The starting design was a helical minibinder of 78 residues, and it had no reliable resting place on its target, a DUF559 domain-containing protein from Hyphomonadaceae. Nothing here was measured experimentally: both the structures and the effects on binding are computational predictions.

Target sequence: MTRRPDIHLARNLRQDMNAPEHVAWKALRGLRKYGFPVRRQHPIGGYVADFVVMSAQLVIEIDGSVHGSDGARQADAERQAYLESQGWEVLRIAAGDAMSGDYVFSLVSGKLGL

Starting binder: MSAAEEIIRLLREAARTPSPRERARLFQRINRVQQRAGESIGEMAELTRKARAIQGARSPEAKRRALERAIEFVRRVQ

Backbone model:
């Protein structure tokens, strides 16, 4: 858990995570005109959510990992339970699916009742 | 009013609220009541999931059943 993001670390993370998150961001920013502004890299407790729709209490996570380990699955479950315990609904999108901006927009729009 | 009664009232209000923005505010109030009542992370997470299932229901009958399941859960946690 980072307490304070390092500027170099933050730049490196953006660079390393650009493709699916960038495609998703391009699609999700279009929700602003429907009344659902999206924020990126939003802190919630000790976690940093990829995207949030504050007005709907929705977290959107781009899942780039297909880890089979029990430790990785437990950590994902603990993260999701924590976010849900704070009232957030969590929508996870596989990184491969997030490479389609139309898919991302359609999926999230449906979740928002658009 | 007990914590359970307040949560149930808010769940019923959310179920008849069409605005996602207003529903999110109601869910935030529910979450605060659960925290004040000392509910566990698991209990709070589960109610969040049940409350969101109400909004995902595809028919009035499915919505009523989802609401009933959420209310039953709230009473069981007491």
């Amino acid at each position: 858990m980072t307490r304070r993001p390092d500027i170099h670390l933050a730049r490196n993370l953006r660079q390393d995570m650009n493709a699916p998150e960038h495609v998703a961001w391009k699609a999700l920013r279009g929700l602003r005109k429907y009344g659902f502004p999206v924020r990126r890299q939003h802190p919630i407790g000790g976690y940093v959510a990829d995207f949030v729709v504050m007005s709907a209490q929705l977290v959107i996570e781009i899942d780039g990992s297909v880890h089979g380990s029990d430790g990785a699955r437990q950590a994902d479950a603990e993260r999701q339970a924590y976010l849900e315990s704070q009232g957030w609904e969590v929508l996870r999108i596989a990184a491969g699916d997030a490479m389609s901006g139309d898919y991302v927009f359609s999926l999230v729009s449906g979740k928002l009742g658009l | 009013m007990s914590a359970a009664e307040e949560i149930i009232r808010l769940l019923r209000e959310a179920a008849r609220t069409p605005s996602p923005r207003e529903r999110a505010r109601l869910f935030q109030r529910i979450n605060r009541v659960q925290q004040r009542a000392g509910e566990s992370i698991g209990e709070m997470a589960e109610l969040t999931r049940k409350a969101r299932a109400i909004q995902g229901a595809r028919s009035p009958e499915a919505k009523r059943r989802a609401l009933e399941r959420a209310i039953e859960f709230v009473r069981r946690v007491q």

A script made each variant from the best design so far, and its substitutions were carried forward only if it came out ahead of that design.

The first variant was N31L/I41V/M44L, at positions in the binder's second and third helices that had no contacts to go by. It was predicted to lose affinity for the target. It found no settled pose either, so there was no interface to explain the decline.

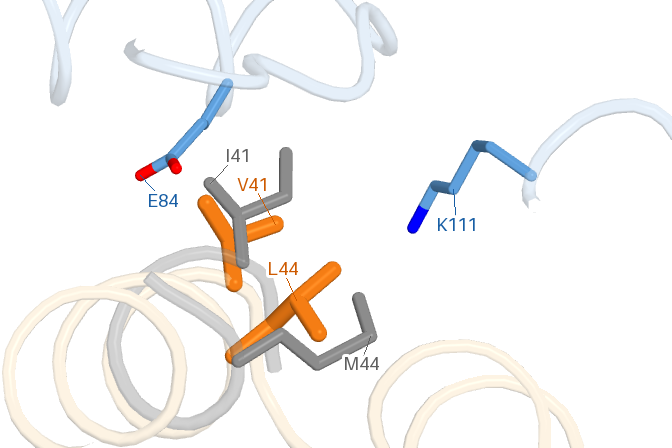
I41V and M44L near target E84 and K111, with the old binder laid onto the new pose, old side chains in gray, new ones in orange and target residues in blue. These views use one predicted model apiece and draw its polar contacts as dashes; the text follows the consensus of the predictions, so the two can differ.

P20I replaced a proline in helix 2, again with no established contacts. Taken alone, it looked likely in the model to bind far more tightly, and it became the best design so far. The binder now had a defined pose, with I20 against target A56 and L112. A branched hydrophobic side chain probably gave it a foothold on this nonpolar patch.

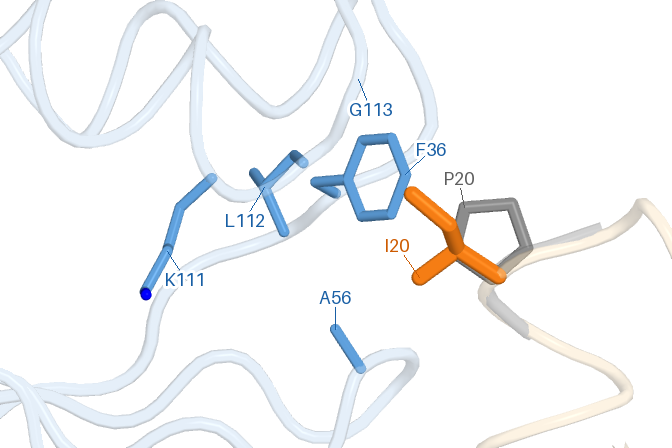
P20I with target F36, A56, K111, L112 and G113.

Next came Q28H/Q35W/R52L. Binder Q28 had rested on target Q57, and binder Q35 had hydrogen-bonded to target Q86. R52, in helix 3, had made a salt bridge with target E89 and hydrogen bonds to the backbone of A56, Q57 and G87. The combination was expected to lower affinity sharply. The pose became uncertain, though the blame could not be divided among the three substitutions.

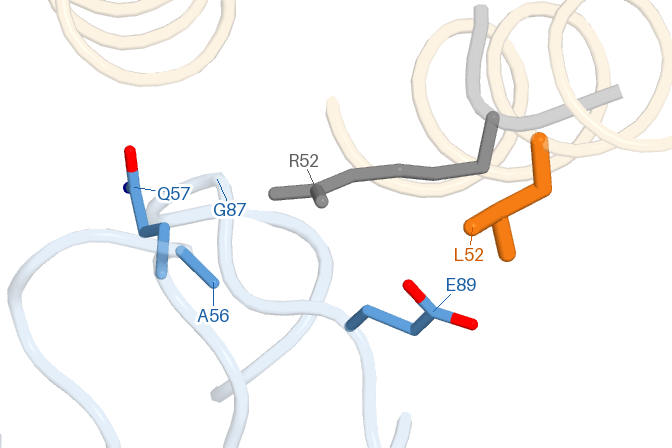
R52L with target A56, Q57, G87 and E89, the variant laid onto the earlier design's pose.

R52L was then tried by itself, replacing the same arginine at target E89 and the nearby backbone. This variant was predicted to lose a great deal of affinity, and it too had no reliable pose. Leucine can neither pair with a carboxylate nor donate side-chain hydrogen bonds, which likely explains why this substitution was enough to unseat the binder.

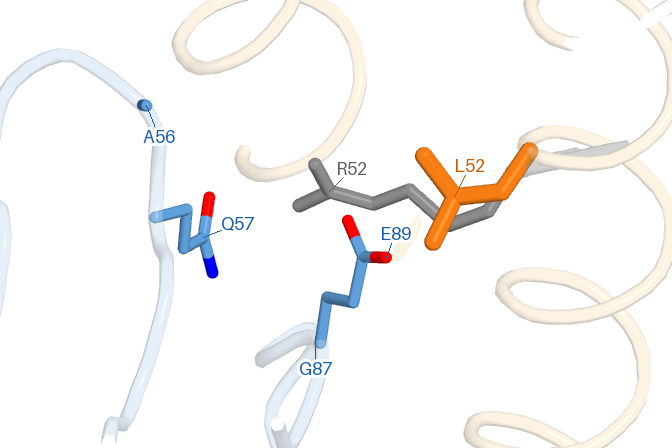
R52L with target A56, Q57, G87 and E89, the variant laid onto the earlier design's pose.

M44K changed a helix 3 methionine that lay against target S85. The model suggested much weaker binding. Lysine still reached S85, while binder Q35 lost its hydrogen bond to target Q86. The likely cost was placing a charge in a partly covered spot where methionine had needed no water or partner.

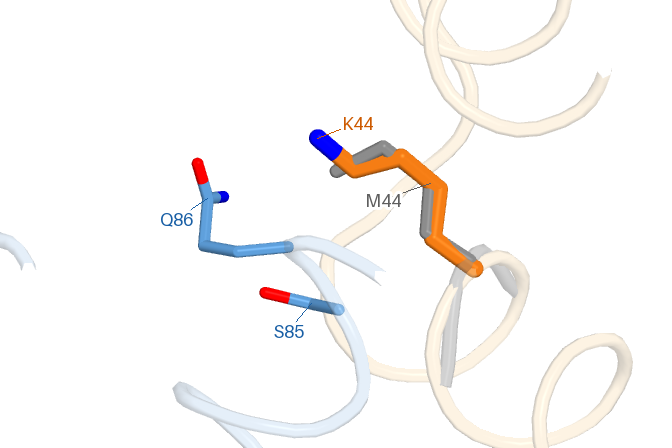
M44K with target S85 and Q86.

R21Y swapped a helix 2 arginine that hydrogen-bonded to the backbone of target G35 and leaned on F36 and S55. It was expected to lower affinity steeply. No dependable pose remained, perhaps because a rigid ring could not follow arginine's path along the target loop to reach its backbone.

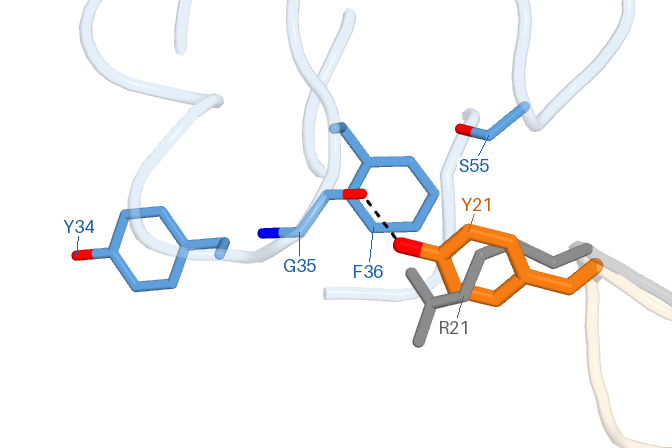
R21Y with target Y34, G35, F36 and S55.

A24T enlarged a helix 2 alanine that touched target A56. The variant was predicted to gain affinity and was carried forward. Threonine kept the A56 contact and binder I20 now reached target F36 as well, although the bond from binder Q35 to target Q86 disappeared. The slightly larger side chain may have settled this end of the helix more snugly.

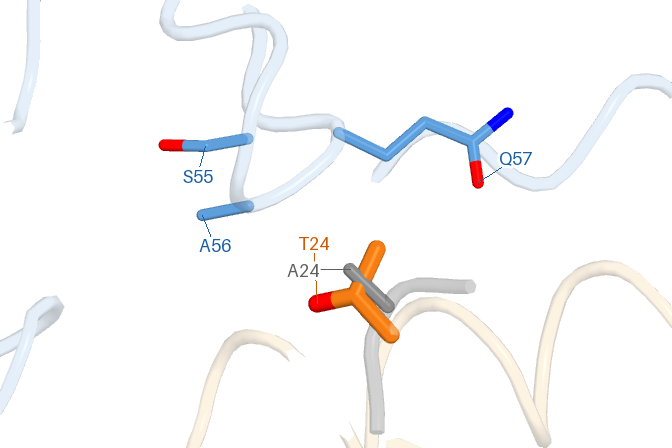
A24T with target S55, A56 and Q57.

I41T/A45L/R52F altered three positions along helix 3. Binder I41 and A45 had both sat on target A81 and S85, with A45 also touching E84, while R52 held target E89 and the backbone of A56 and G87. Together, the substitutions looked likely to bind far less tightly in the model. The binder no longer docked convincingly. Losing the arginine was a plausible cause, but the other changes could have contributed.

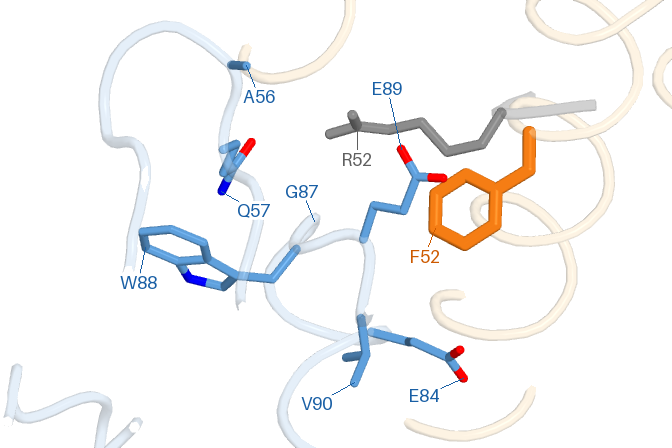
R52F with target A56, Q57, E84, G87, W88, E89 and V90, the variant laid onto the earlier design's pose.

A45I changed only the alanine nestled against target A81, E84 and S85. It was expected to reduce affinity greatly, and it left the pose unresolved. The binder and target helices probably approach too closely here to admit much more than a methyl group.

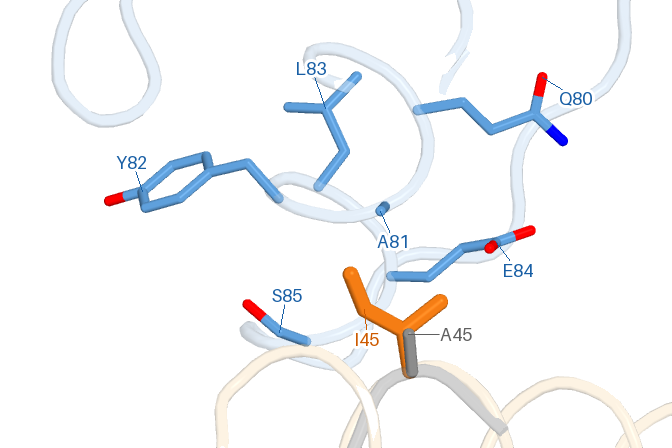
A45I with target residues Q80 through S85, the variant laid onto the earlier design's pose.

I41W put tryptophan in place of the isoleucine on target A81 and S85. The prediction was a large loss of affinity. The binder stayed docked, with W41 touching target Y82 and S85 but not A81. The broad ring may have fitted the helix surface less well than a compact side chain.

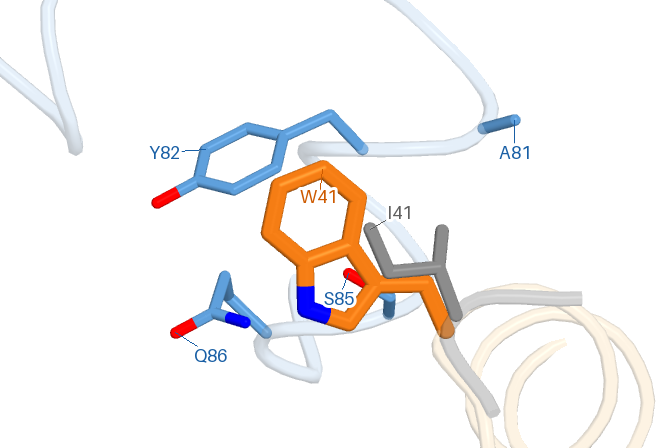
I41W with target A81, Y82, S85 and Q86.

I20V/T24A/F27Q was confined to helix 2. Binder I20 had touched target F36, A56 and L112, T24 had touched A56, and F27 had no consistent partner. The model pointed to tighter binding, making this the best design so far. V20 kept A56 and L112, the restored A24 kept A56, and binder Q27 and N31 both gained contact with target G87. Meanwhile, binder R52 gave up its backbone hydrogen bonds and its salt bridge to target E89. A closer approach to the G87 loop may have helped, but no single substitution could be credited.

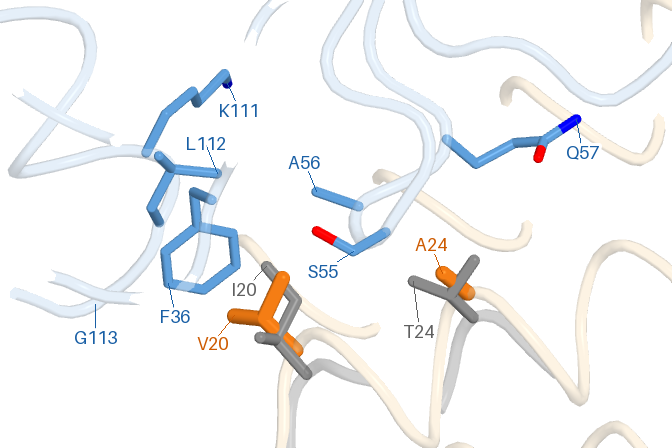
I20V and T24A with target F36, S55, A56, Q57, K111, L112 and G113.

V20P/N31Q/I41P spanned both contacting helices. Binder V20 had covered target A56 and L112, N31 had hydrogen-bonded to the backbone of S85 beside Q86 and G87, and I41 now lay on Y82 and S85. The set was expected to weaken binding severely. No clear pose survived. It restored the proline of the unplaced starting design and added another that could disturb helix 3, though these effects were not separated from N31Q.

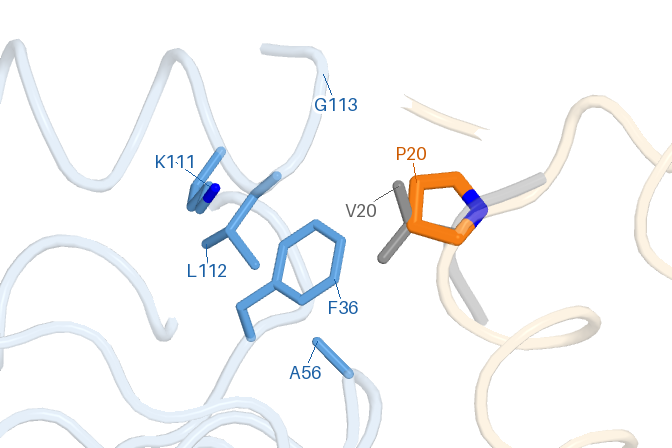
V20P with target F36, A56, K111, L112 and G113, the variant laid onto the earlier design's pose.

In A24S/I41Y/A45V, the old residues had touched target A56, the Y82 and S85 pair, and the A81, E84 and S85 patch, respectively. The variant was predicted to lose much of its affinity. S24 and Y41 made new hydrogen bonds to the backbone of target S55 and Y82. However, V45 lost target E84, binder R21 lost F36, and binder Q27 and N31 lost G87. Added bulk on helix 3 may have shifted the binder, costing more than the new bonds repaid.

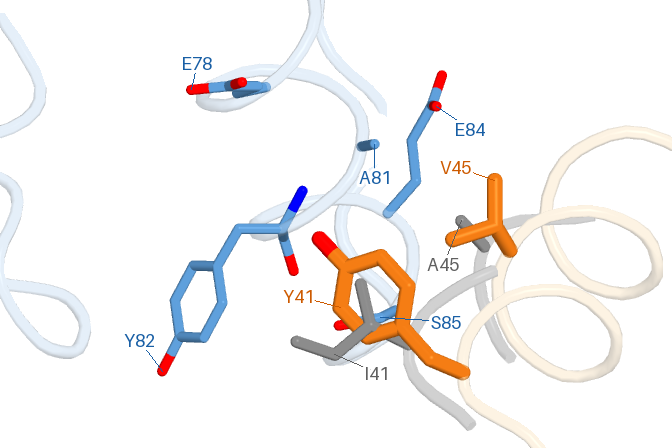
I41Y and A45V with target E78, A81, Y82, E84 and S85.

R52L was tested again in this newer background, where the arginine formed a salt bridge with target E84 and lay against E89. Once more, the model favored far weaker binding and gave no trustworthy pose. The arginine's partners had changed, which suggests that a positive charge near these glutamates mattered more than any particular bond.

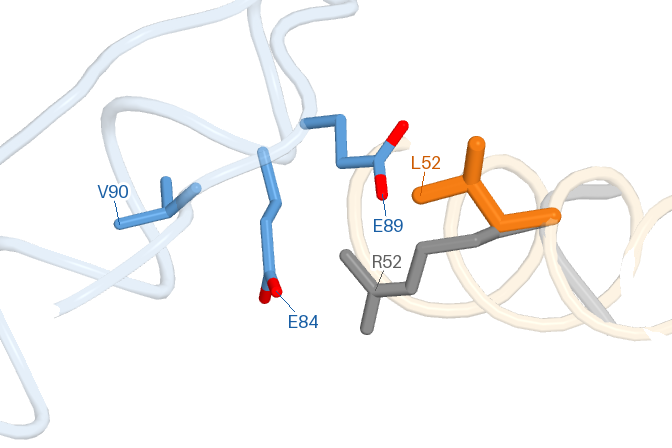
R52L with target E84, E89 and V90, the variant laid onto the earlier design's pose.

R21K exchanged one basic residue for another at the position touching target G35, F36 and S55. It was expected to lower affinity, though less drastically than tyrosine had. Lysine retained all those contacts, including the backbone hydrogen bond, and binder R52 regained its salt bridge to target E89. The contacts did not explain the decline, although arginine's flat, broad tip may suit the loop better.

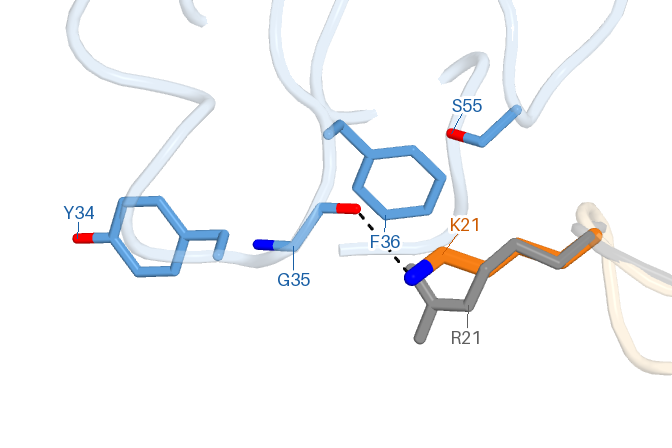
R21K with target Y34, G35, F36 and S55.

R49H replaced a helix 3 arginine that lay along target E84 and formed a salt bridge with it. A large drop in affinity was predicted. Histidine only grazed E84, and being shorter and mostly uncharged at neutral pH, it probably could not stand in for the ion pair.

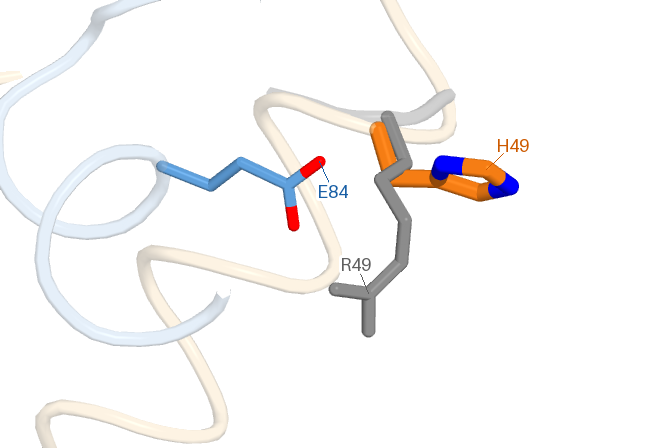
R49H with target E84.

G42E added an acidic side chain at a helix 3 position with no lasting target contact. On its own, it looked likely in the model to bind less tightly. Glutamate found no partner either, while binder R21 picked up packing against target G35 and binder N31 lost it against G87. Any effect was presumably indirect, and the contacts offered no clear cause.

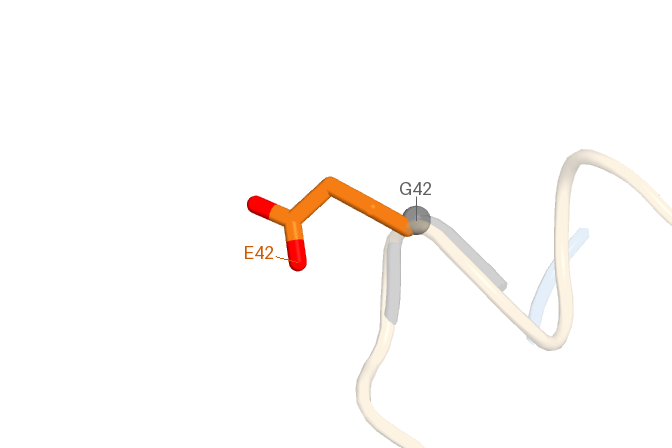
G42E, with no target residue close enough to be drawn.

N31H changed the helix 2 asparagine that bonded to the backbone of target S85 and touched Q86 and G87. It was expected to lower affinity substantially. Histidine preserved the hydrogen bond and the Q86 contact but lost G87, and binder A45 came away from target A81. The larger ring may have wedged the surfaces slightly apart.

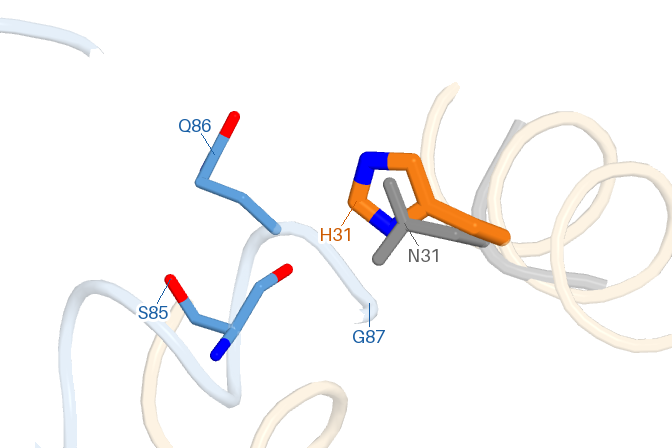
N31H with target S85, Q86 and G87.

Q28R/R49K/R52D changed a glutamine hydrogen-bonded to target Q57, along with both arginines paired with target E84. This variant was predicted to lose affinity heavily, and it had no settled pose. An aspartate facing target E84 and E89 would likely be repelled, although none of these substitutions was tested alone.

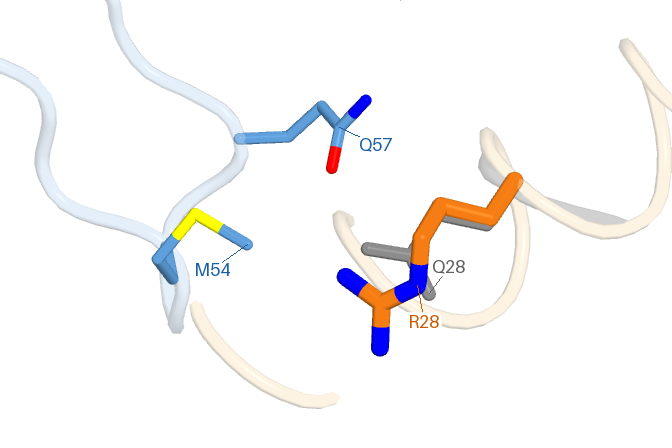
Q28R with target M54 and Q57, the variant laid onto the earlier design's pose.

The best design overall was the one produced by I20V/T24A/F27Q. Because position 24 had returned to alanine, it differed from the start only by P20V/F27Q, yet it had a confidently modelled interface and far stronger predicted binding.

Final binder: MSAAEEIIRLLREAARTPSVRERARLQQRINRVQQRAGESIGEMAELTRKARAIQGARSPEAKRRALERAIEFVRRVQ

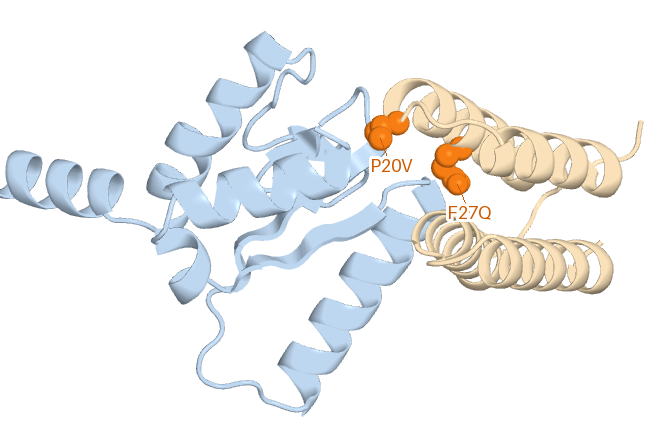
The whole final complex, with the target in pale blue, the binder in pale orange and the side chains that differ from the start as orange spheres.

For this target, the predictions favored a close fit along binder helices 2 and 3. On helix 2, that meant a branched hydrophobic residue at position 20 over target A56 and L112, arginine at 21 reaching the backbone of G35, and a small residue such as alanine or threonine at 24. Further along, the best design used glutamines at 27 and 28 against target G87 and Q57, although their individual worth was not isolated. Asparagine was preferred to histidine at 31, where it bonded to the backbone of target S85.

On helix 3, the predictions favored isoleucine at 41, uncharged methionine at 44 and a tiny alanine at 45, all against the target helix around S85. Binder T48, never varied, hydrogen-bonded to the backbone of target E84. Arginines at 49 and 52 complemented the acidic patch of target E84 and E89.

The changes to avoid, by these predictions, were proline at 20, aromatic rings at 21, 31 or 41, lysine at 44, extra bulk at 45, glutamate at 42 and loss of the positive charge at 49 or 52. New hydrogen bonds did not rescue a design that gave up its close packing.